The target was a PBP domain-containing protein from a Chitinophagaceae bacterium.

Target sequence: MKNFLLPILFLLSITVYSQNSELTVIGNKKGVPAQLSTSNLKSIFMGNQPKWSDGSKVIIAMMKFTTDGGKNTCSKLYQKSTTDVTKHWLTVSMKGVIDAPVFFNTAAELQNFVANTAGAIGVFDGTVTASTAKTVLIDGKTSF

Starting antibody Fv, numbered sequentially along each chain: VH: QVQLQESGPGLVKPSQTLSLTCSFSGFLFDEPFMFIGWIRQPSGKGLEWLAYIYAEGYKNYNPSLKSRLTISKDTSKNQVSLKITSVTAADTAVYFCARGIGFYADYWGQGTLVTVSS VL: DIQMTQSTSSLSASVGDRVTITCRASQRIGKRLAWYQQKPGKAVKLLIYYASKLQSGVPSRFSGSGSGTDYTLTISSLQQEDFATYFCQQSYDYPWTFGQGTKLEIK

Predicted starting complex, target first:
């Protein structure tokens, strides 16, 4: 299969890469509910909820905004630019009671943090690999 | 090791533009809430924040000086720069750059003296 | 701007003394307060953040406390290397502002 098929296969490869933008929500077994609506998730990730129903603190884990997962989180969850999400969190954290999110280079680091931190909830791109944490369903779905 | 070093002209004449450069090493300037900022201290006086730039490009300026200040970054050179226009003797100070995550400067340069004199 | 006042500009003490340095904000700042140490010829050092949290690598003889408008830095047993100028800084609102400093001198 020669030169003309290589360009087509390369375009299909590019298409595959561009479609890996689905986001997964993972939560610690302590505090984090098994399900959330999209609007509840956004409200939590805006810093509007400092505690879970069991009284544990909400701790937000995100991918760094230099990563595809972080950029996708800003666009899909926040509907904002990375700069505007940064400004929001600087404002909330400076005066509010909730701490700013913890940021990670890799989905594996984020998942390990969530698995080992009571009250932690995280958003990342990719598949769940942390067996001691739970997938949080968003509007009944495992990704969004 | 985290390091920051200021460089500047030492002496500047009144009405000119003061240009300062912060060269940094030992970290990536890529955390969303990481900032590099400029603080000054006139002789025998307190510390004054001038400007901050966050890794995502968000900038904040001291309002009392905002019209004279420009902060910028060059990520490829690991540098943050500050310009102060129309300087006067009141701008004579030691100038520090500092790094922080969030709202507190956890690493400072040693400072560079700038004297504004005719 | 939020004014930060350190009412004592200079304070004399001996090695081994317990020293308390105070800082008052012109409004409530929700524990958004840091303490810094400045020595001539040295880089400024962060000691305490969020009013009471000890920065990594800072000796445990340093502690911070306070809430609302009133904050303190305590050195439980003063050491020779602790003679310096100490500044508080609020981070509740832009621009972040410092107290004028308290110089701790050897008696």
């Amino acid at each position: 299969m020669k030169n003309f098929l290589l360009p087509i296969l390369f375009l299909l490869s590019i298409t595959v890469y561009s479609q890996n933008s689905e986001l997964t929500v993972i939560g610690n077994k302590k505090g984090v509910p098994a399900q959330l609506s999209t609007s509840n998730l956004k409200s939590i990730f805006m810093g509007n909820q400092p505690k879970w129903s069991d009284g544990s603190k909400v701790i937000i884990a995100m991918m760094k905004f230099t990563t595809d997962g972080g950029k996708n989180t800003c666009s899909k969850l926040y509907q904002k630019s990375t700069t505007d999400v940064t400004k929001h969190w600087l404002t909330v954290s400076m005066k509010g009671v909730i701490d700013a999110p913890v940021f990670f280079n890799t989905a594996a680091e984020l998942q390990n943090f969530v698995a080992n931190t009571a009250g932690a909830i995280g958003v990342f791109d990719g598949t769940v690999t942390a067996s001691t944490a739970k997938t949080v369903l968003i509007d009944g779905k495992t990704s969004f | 090791q985290v390091q920051l070093q200021e460089s500047g002209p030492g002496l500047v004449k009144p009405s000119q533009t003061l240009s300062l450069t912060c060269s940094f090493s030992g970290f990536l300037f890529d955390e969303p809430f990481m900032f590099i900022g400029w603080i000054r201290q006139p002789s025998g006086k307190g510390l004054e924040w001038l400007a901050y730039i966050y890794a995502e490009g968000y900038k904040n300026y001291n309002p009392s000086l905002k019209s004279r200040l420009t902060i910028s970054k060059d990520t490829s050179k690991n540098q943050v720069s500050l310009k102060i226009t129309s300087v006067t003797a009141a701008d004579t100070a030691v100038y520090f750059c500092a790094r922080g995550i969030g709202f507190y400067a956890d690493y400072w340069g040693q400072g560079t003296l700038v004297t504004v004199s005719s | 701007d939020i004014q930060m006042t350190q009412s004592t500009s200079s304070l004399s003490a001996s090695v081994g003394d317990r020293v308390t340095i105070t800082c008052r904000a012109s409004q409530r700042i929700g524990k958004r307060l840091a303490w810094y140490q400045q020595k001539p010829g040295k880089a400024v050092k962060l000691l305490i953040y969020y009013a009471s949290k000890l920065q990594s690598g800072v000796p445990s003889r340093f502690s911070g406390s306070g809430s609302g408008t009133d904050y303190t830095l305590t050195i439980s047993s003063l050491q020779q290397e602790d003679f310096a100028t100490y500044f508080c800084q609020q981070s509740y609102d832009y621009p972040w502002t410092f107290g004028q400093g308290t110089k701790l001198e050897i008696k």

All structures and effects on binding described here were computed by a prediction model, not measured in a laboratory.

## Trial 1: Heavy E31Q and light D93L

In the starting design, which served as the first template, heavy E31 formed a salt bridge with target K64, and light D93 formed one with target K95. Neutralizing both reduced predicted binding, so the template was kept. Heavy Q31 only grazed target K64, and light L93 only grazed target M94 and K95. The likely cost was giving up both charge pairs with little packing in return.

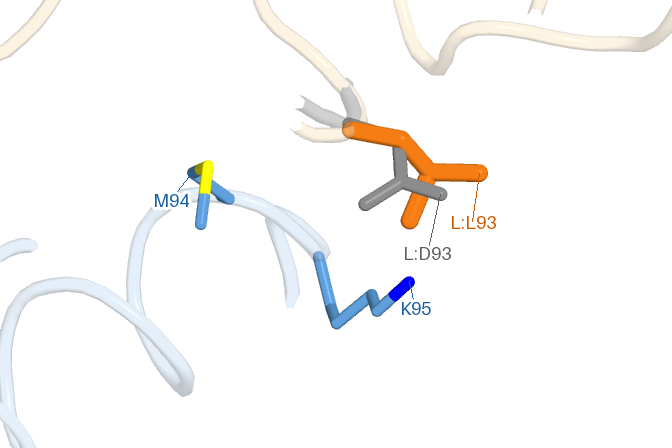
Light D93L beside target M94 and K95, with the old side chain gray, the new one orange and target residues blue. These views use one predicted model apiece and draw its polar contacts as dashes; the text counts only contacts that most of the models share.

## Trial 2: Heavy I101L/G102K

In CDR-H3, heavy I101 had no lasting target contact, and heavy G102 brushed target L90. The modelled interface improved, and this variant became the template. Heavy L101 still made no steady contact, while heavy K102 lightly touched target L90 and A100. Light R32 gained packing against target K95. These small changes did not clearly explain the improvement.

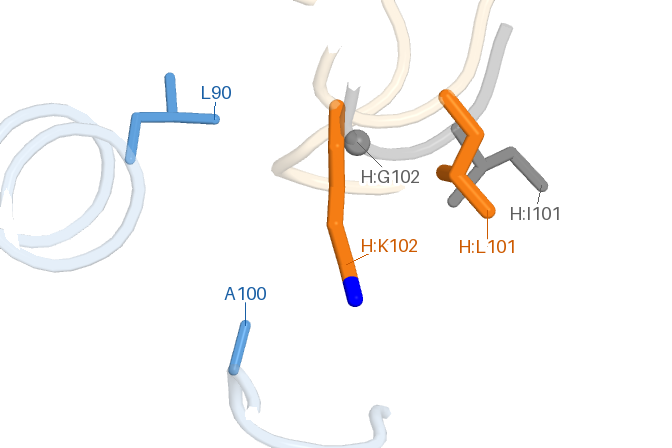
Heavy I101L/G102K with target L90 and A100.

## Trial 3: Heavy E31S/Y58Q

Heavy E31 paired with target K64, while heavy Y58 in CDR-H2 lay against target K87 and L90. The mutations were predicted to diminish binding and were dropped. Heavy S31 made no steady contact, heavy Q58 retained only target K87, and light R32 stopped packing against target K95. Losing the aromatic cover over target L90 may have added to the cost of the missing lysine contact.

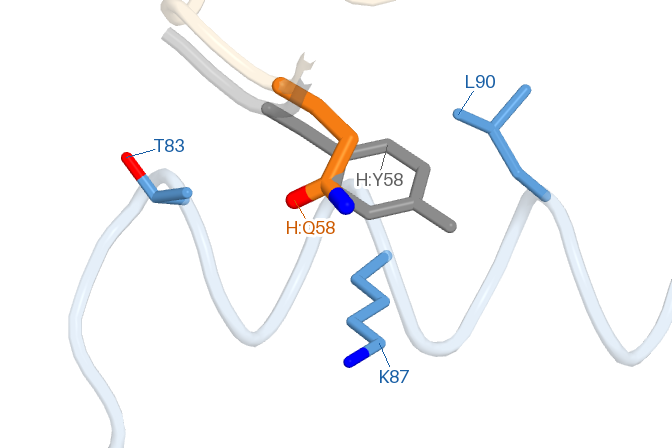
Heavy Y58Q with target T83, K87 and L90.

## Trial 4: Heavy F33L/F103Y

Heavy F33 in CDR-H1 contacted target T86, W89, L90, A100, P101 and F103. Heavy F103 in CDR-H3 rested on target L90, S93 and M94. Predicted binding improved, and both mutations entered the template. Heavy L33 kept target T86, L90 and F103, while heavy Y103 packed against target S93 and M94 and hydrogen-bonded to the latter's backbone. Leucine may have fitted the largely hydrophobic patch more comfortably, although neither mutation was tested alone.

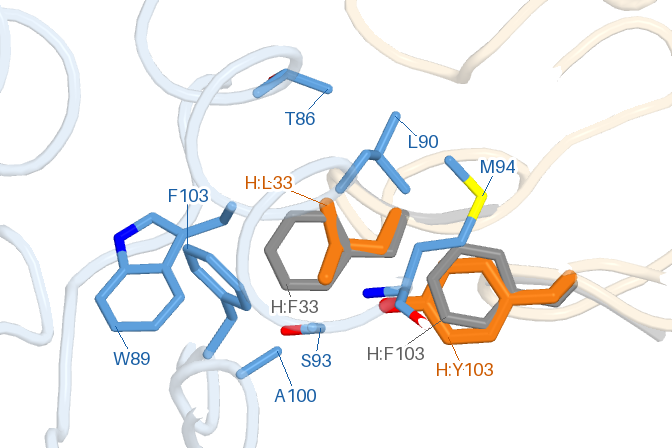
Heavy F33L/F103Y with target T86, W89, L90, S93, M94, A100 and F103.

## Trial 5: Heavy Y54I and light S91N

Heavy Y54 in CDR-H2 packed against target L90, and light S91 in CDR-L3 skimmed target M94. The modelled interface deteriorated sharply, and the template stood. The variant could not be placed on the target with confidence, so its contacts were unknown. A branched isoleucine may have been a poor substitute for a flat ring against the helix, but the light-chain mutation could also have been responsible.

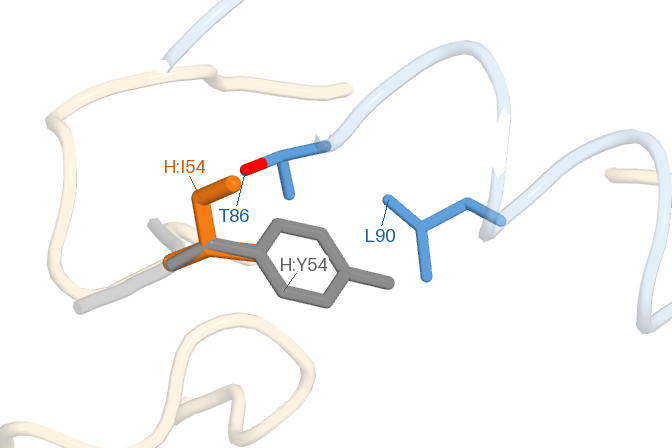
Heavy Y54I with target T86 and L90.

## Trial 6: Heavy Y103H and light R32T

Heavy Y103 and light R32, in CDR-L1, both engaged target S93 and M94 through packing and backbone hydrogen bonds. Predicted binding was essentially unchanged, and the template was retained. Heavy H103 packed against target L90 and M94, and light T32 against target M94. The backbone bonds disappeared, as did the salt bridge from light D93 to target K95, suggesting that packing mattered more here than these polar links.

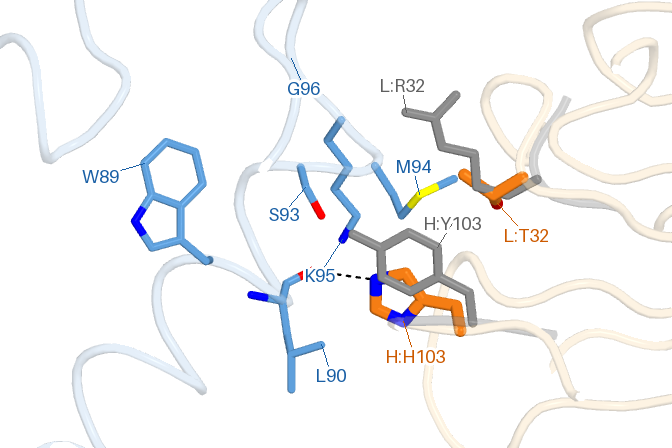
Heavy Y103H and light R32T with target W89, L90 and S93 to G96.

## Trial 7: Heavy E56L and light S91M

Heavy E56 in CDR-H2 lay against target F65, T83 and T86, while light S91 just reached target M94. The pair was predicted to diminish binding greatly and was discarded. Heavy L56 packed against target F65 and T82, and light M91 made only a glancing contact with target M94. The contacts did not explain so large a loss. Possibly the threonine-rich surface preferred a polar partner, or light position 91 had little room.

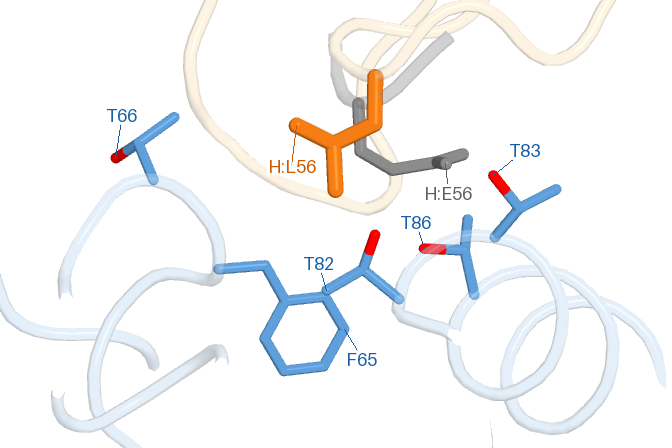
Heavy E56L with target F65, T66, T82, T83 and T86.

## Trial 8: Light R32L/Y92E

Light R32 hydrogen-bonded to the backbone of target S93 and M94, and light Y92 in CDR-L3 leaned on target K95. Predicted binding was reduced, leaving the template as it was. Light L32 packed against target M94, but light E92 scarcely touched target K95 despite their opposite charges. Light D93 lost its salt bridge, and light Y94 and heavy Y103 lost some packing. Although heavy K102 gained packing against target L90, the wider loosening probably outweighed it.

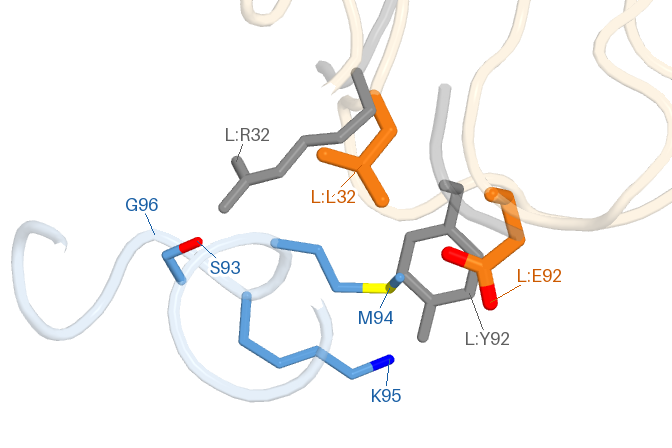
Light R32L/Y92E with target S93, M94, K95 and G96.

## Trial 9: Heavy E31L and light Y92F

Heavy E31 made both packing and a salt bridge with target K64, while light Y92 rested on target K95. The modelled interface held roughly steady, and neither mutation was adopted. Heavy L31 still packed against target K64, whereas light F92 only brushed target M94. Contact with the lysine's hydrocarbon stem may have compensated for the lost charge pair.

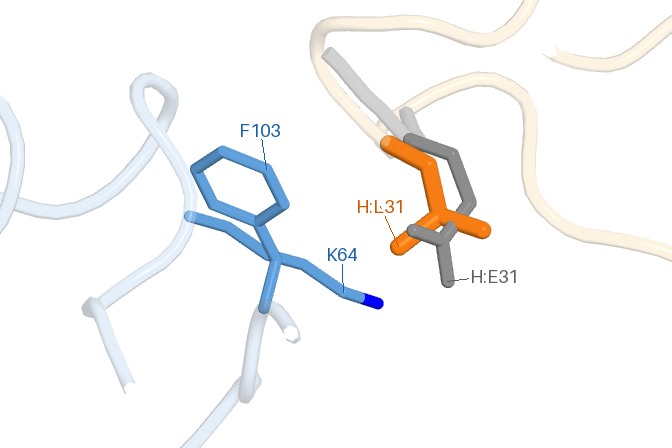
Heavy E31L with target K64 and F103.

## Trial 10: Heavy Y103R and light Y92K

Heavy Y103 covered target S93 and M94, and light Y92 contacted target K95. With both made basic, the modelled interface deteriorated, and the variant was set aside. Heavy R103 kept only packing against target M94, and light K92 had no stable contact. Light R32, D93 and Y94 also lost interactions. Removing the rings while adding positive charge near target K95 was a plausible cause.

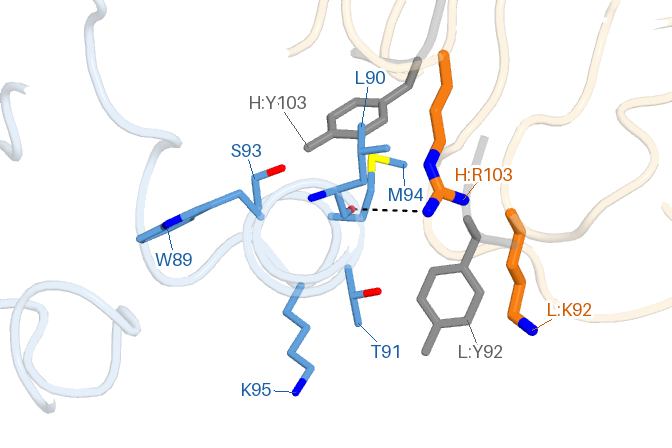
Heavy Y103R and light Y92K with target W89, L90, T91, S93, M94 and K95.

## Trial 11: Light R32N/Y94N

Light R32 bonded to the backbone of target S93 and M94, and light Y94 packed against target M94. These mutations were predicted to boost binding and were carried forward. Light N32 kept the packing and backbone bond at target M94, while light N94 made no steady contact. Light Y50 in CDR-L2 now bonded to the backbone of target K95 and packed against target G96, and heavy K102 settled onto target L90. The shorter side chains may have allowed this rearrangement, which apparently outweighed the loss of light Y92 packing and the light D93 salt bridge at target K95.

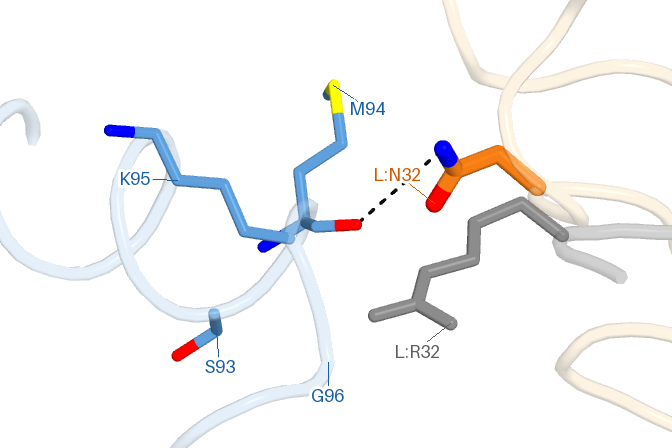
Light R32N with target S93, M94, K95 and G96.

## Trial 12: Heavy D30S and light G30W

Heavy D30 packed against target K64 and formed a salt bridge with it, while light G30 grazed target M94. Predicted binding was reduced, so the template was kept. Heavy S30 hydrogen-bonded to target K64, light W30 found no lasting partner, and heavy Y58 gained contact with target T83. A neutral hydrogen bond probably replaced the charge pair poorly, though the bulky tryptophan may also have contributed.

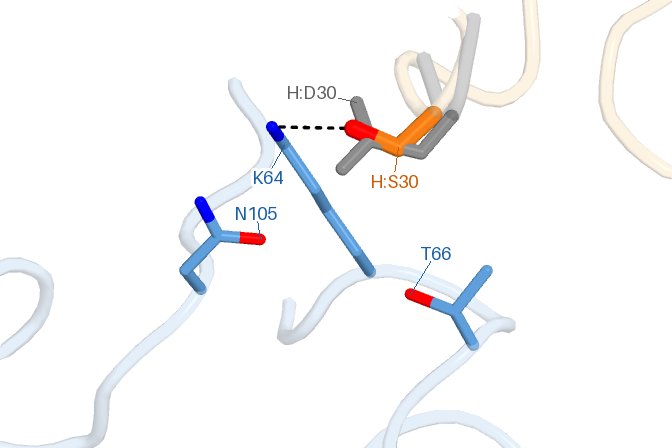
Heavy D30S with target K64, T66 and N105.

## Trial 13: Heavy G57D/Y103F

Heavy G57 in CDR-H2 had no steady target contact. Heavy Y103 lay across target L90, S93 and M94 and bonded to the backbone of the last. The modelled interface improved, giving a new template. Heavy D57 likewise lacked a steady contact, and heavy F103 kept the packing without the hydrogen bond, so the hydroxyl appeared dispensable. Heavy E56 exchanged packing for a backbone hydrogen bond with target T83, perhaps reflecting a helpful adjustment of its loop.

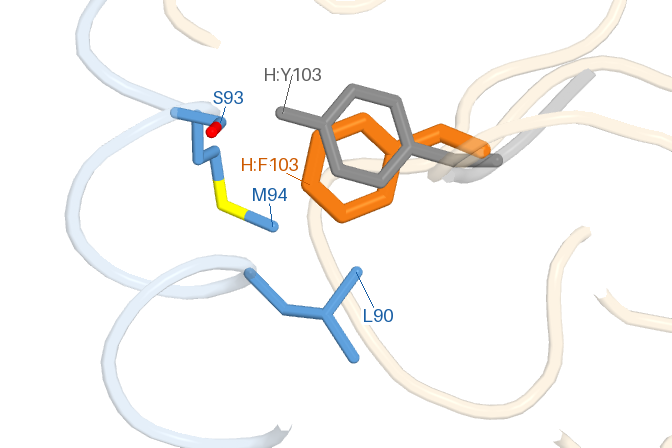
Heavy Y103F with target L90, S93 and M94.

## Trial 14: Heavy L33N/F103L

Heavy L33 sat against target T86, W89 and L90, and heavy F103 against target L90, S93 and M94. Predicted binding was greatly reduced, and the pair was rejected. No reliable arrangement of the complex emerged. Making one side chain polar and removing the other's ring probably weakened the hydrophobic contact along the target helix.

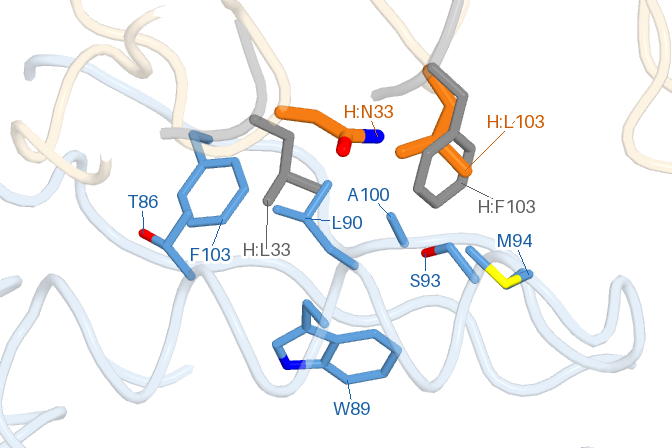
Heavy L33N/F103L laid onto the template's pose, with target T86, W89, L90, S93, M94, A100 and F103.

## Trial 15: Heavy L33M and light Y50D

Heavy L33 contacted target T86, W89 and L90, while light Y50 engaged target G96 and the backbone of target K95. The combination was predicted to diminish binding and was not kept. Heavy M33 retained target W89 and L90 and traded target T86 for A100, whereas light D50 lost steady contact altogether. That loss seemed the likelier cause, although the effects were not separated.

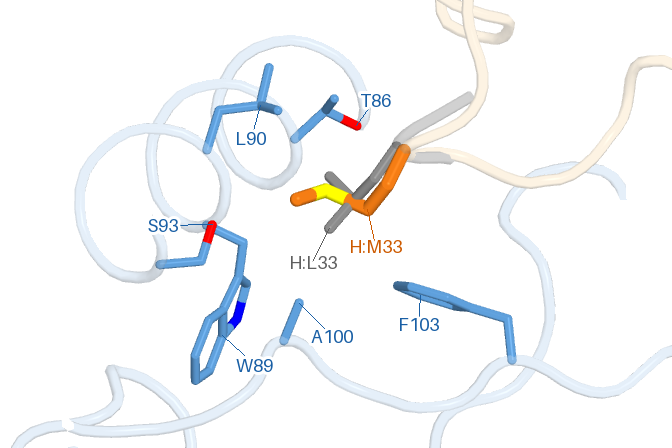
Heavy L33M with target T86, W89, L90, S93, A100 and F103.

## Trial 16: Heavy L33Y/F103L

Heavy L33 and F103 together covered target T86, W89, L90, S93 and M94. The modelled interface deteriorated severely, and the template remained. The variant's placement was too uncertain to assign contacts. Tyrosine may have crowded the patch, but heavy F103L was shared with trial 14, making the missing ring a plausible common cause.

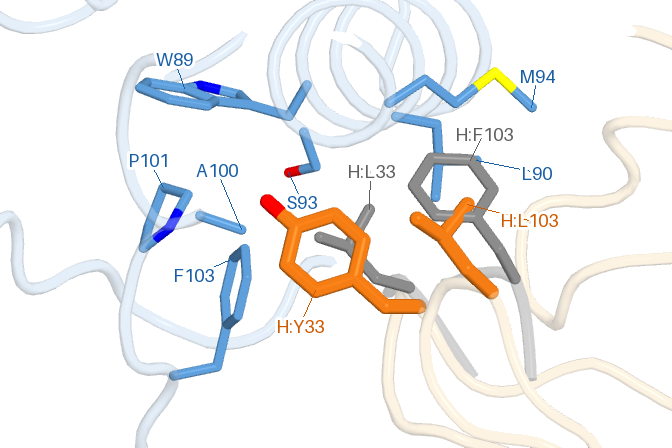
Heavy L33Y/F103L laid onto the template's pose, with target W89, L90, S93, M94, A100, P101 and F103.

## The final design and the target's preferences

The best design came from trial 13, with predicted binding greatly improved over the start. It carried heavy F33L/G57D/I101L/G102K and light R32N/Y94N, with heavy position 103 restored to phenylalanine.

Final sequence: VH: QVQLQESGPGLVKPSQTLSLTCSFSGFLFDEPLMFIGWIRQPSGKGLEWLAYIYAEDYKNYNPSLKSRLTISKDTSKNQVSLKITSVTAADTAVYFCARGLKFYADYWGQGTLVTVSS VL: DIQMTQSTSSLSASVGDRVTITCRASQRIGKNLAWYQQKPGKAVKLLIYYASKLQSGVPSRFSGSGSGTDYTLTISSLQQEDFATYFCQQSYDNPWTFGQGTKLEIK

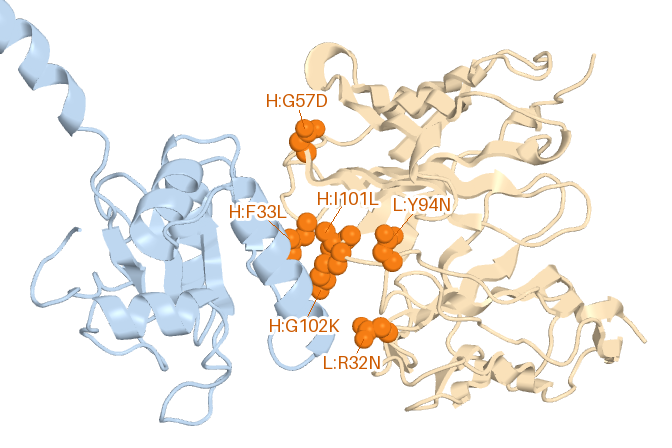
The final complex, with the target pale blue, the binder pale orange and side chains that differ from the start as orange spheres.

Because mutations came in pairs, preferences at single positions remained inferences. The predictions favored hydrophobic cover over target W89, L90 and M94, supplied by leucine at heavy 33, an aromatic ring at heavy 103, and tyrosines at heavy 54 and 58. Around this core, they favored an acid at heavy 30 facing target K64, glutamate or leucine at heavy 31, and glutamate at heavy 56 beside target T82 and T83. On the light chain, they favored N32 and Y50, which hydrogen-bonded to the target backbone at M94 and K95, while the salt bridge to target K95 was dispensable.

The predictions disfavored pairs that shortened the acids facing target K64 to serine, charged light 50 or 92, or removed the ring at heavy 58. The largest predicted losses, and so the changes most worth avoiding, came with an aliphatic residue at heavy 54, 56 or 103, combined with a larger residue at light 91 or a polar group at heavy 33.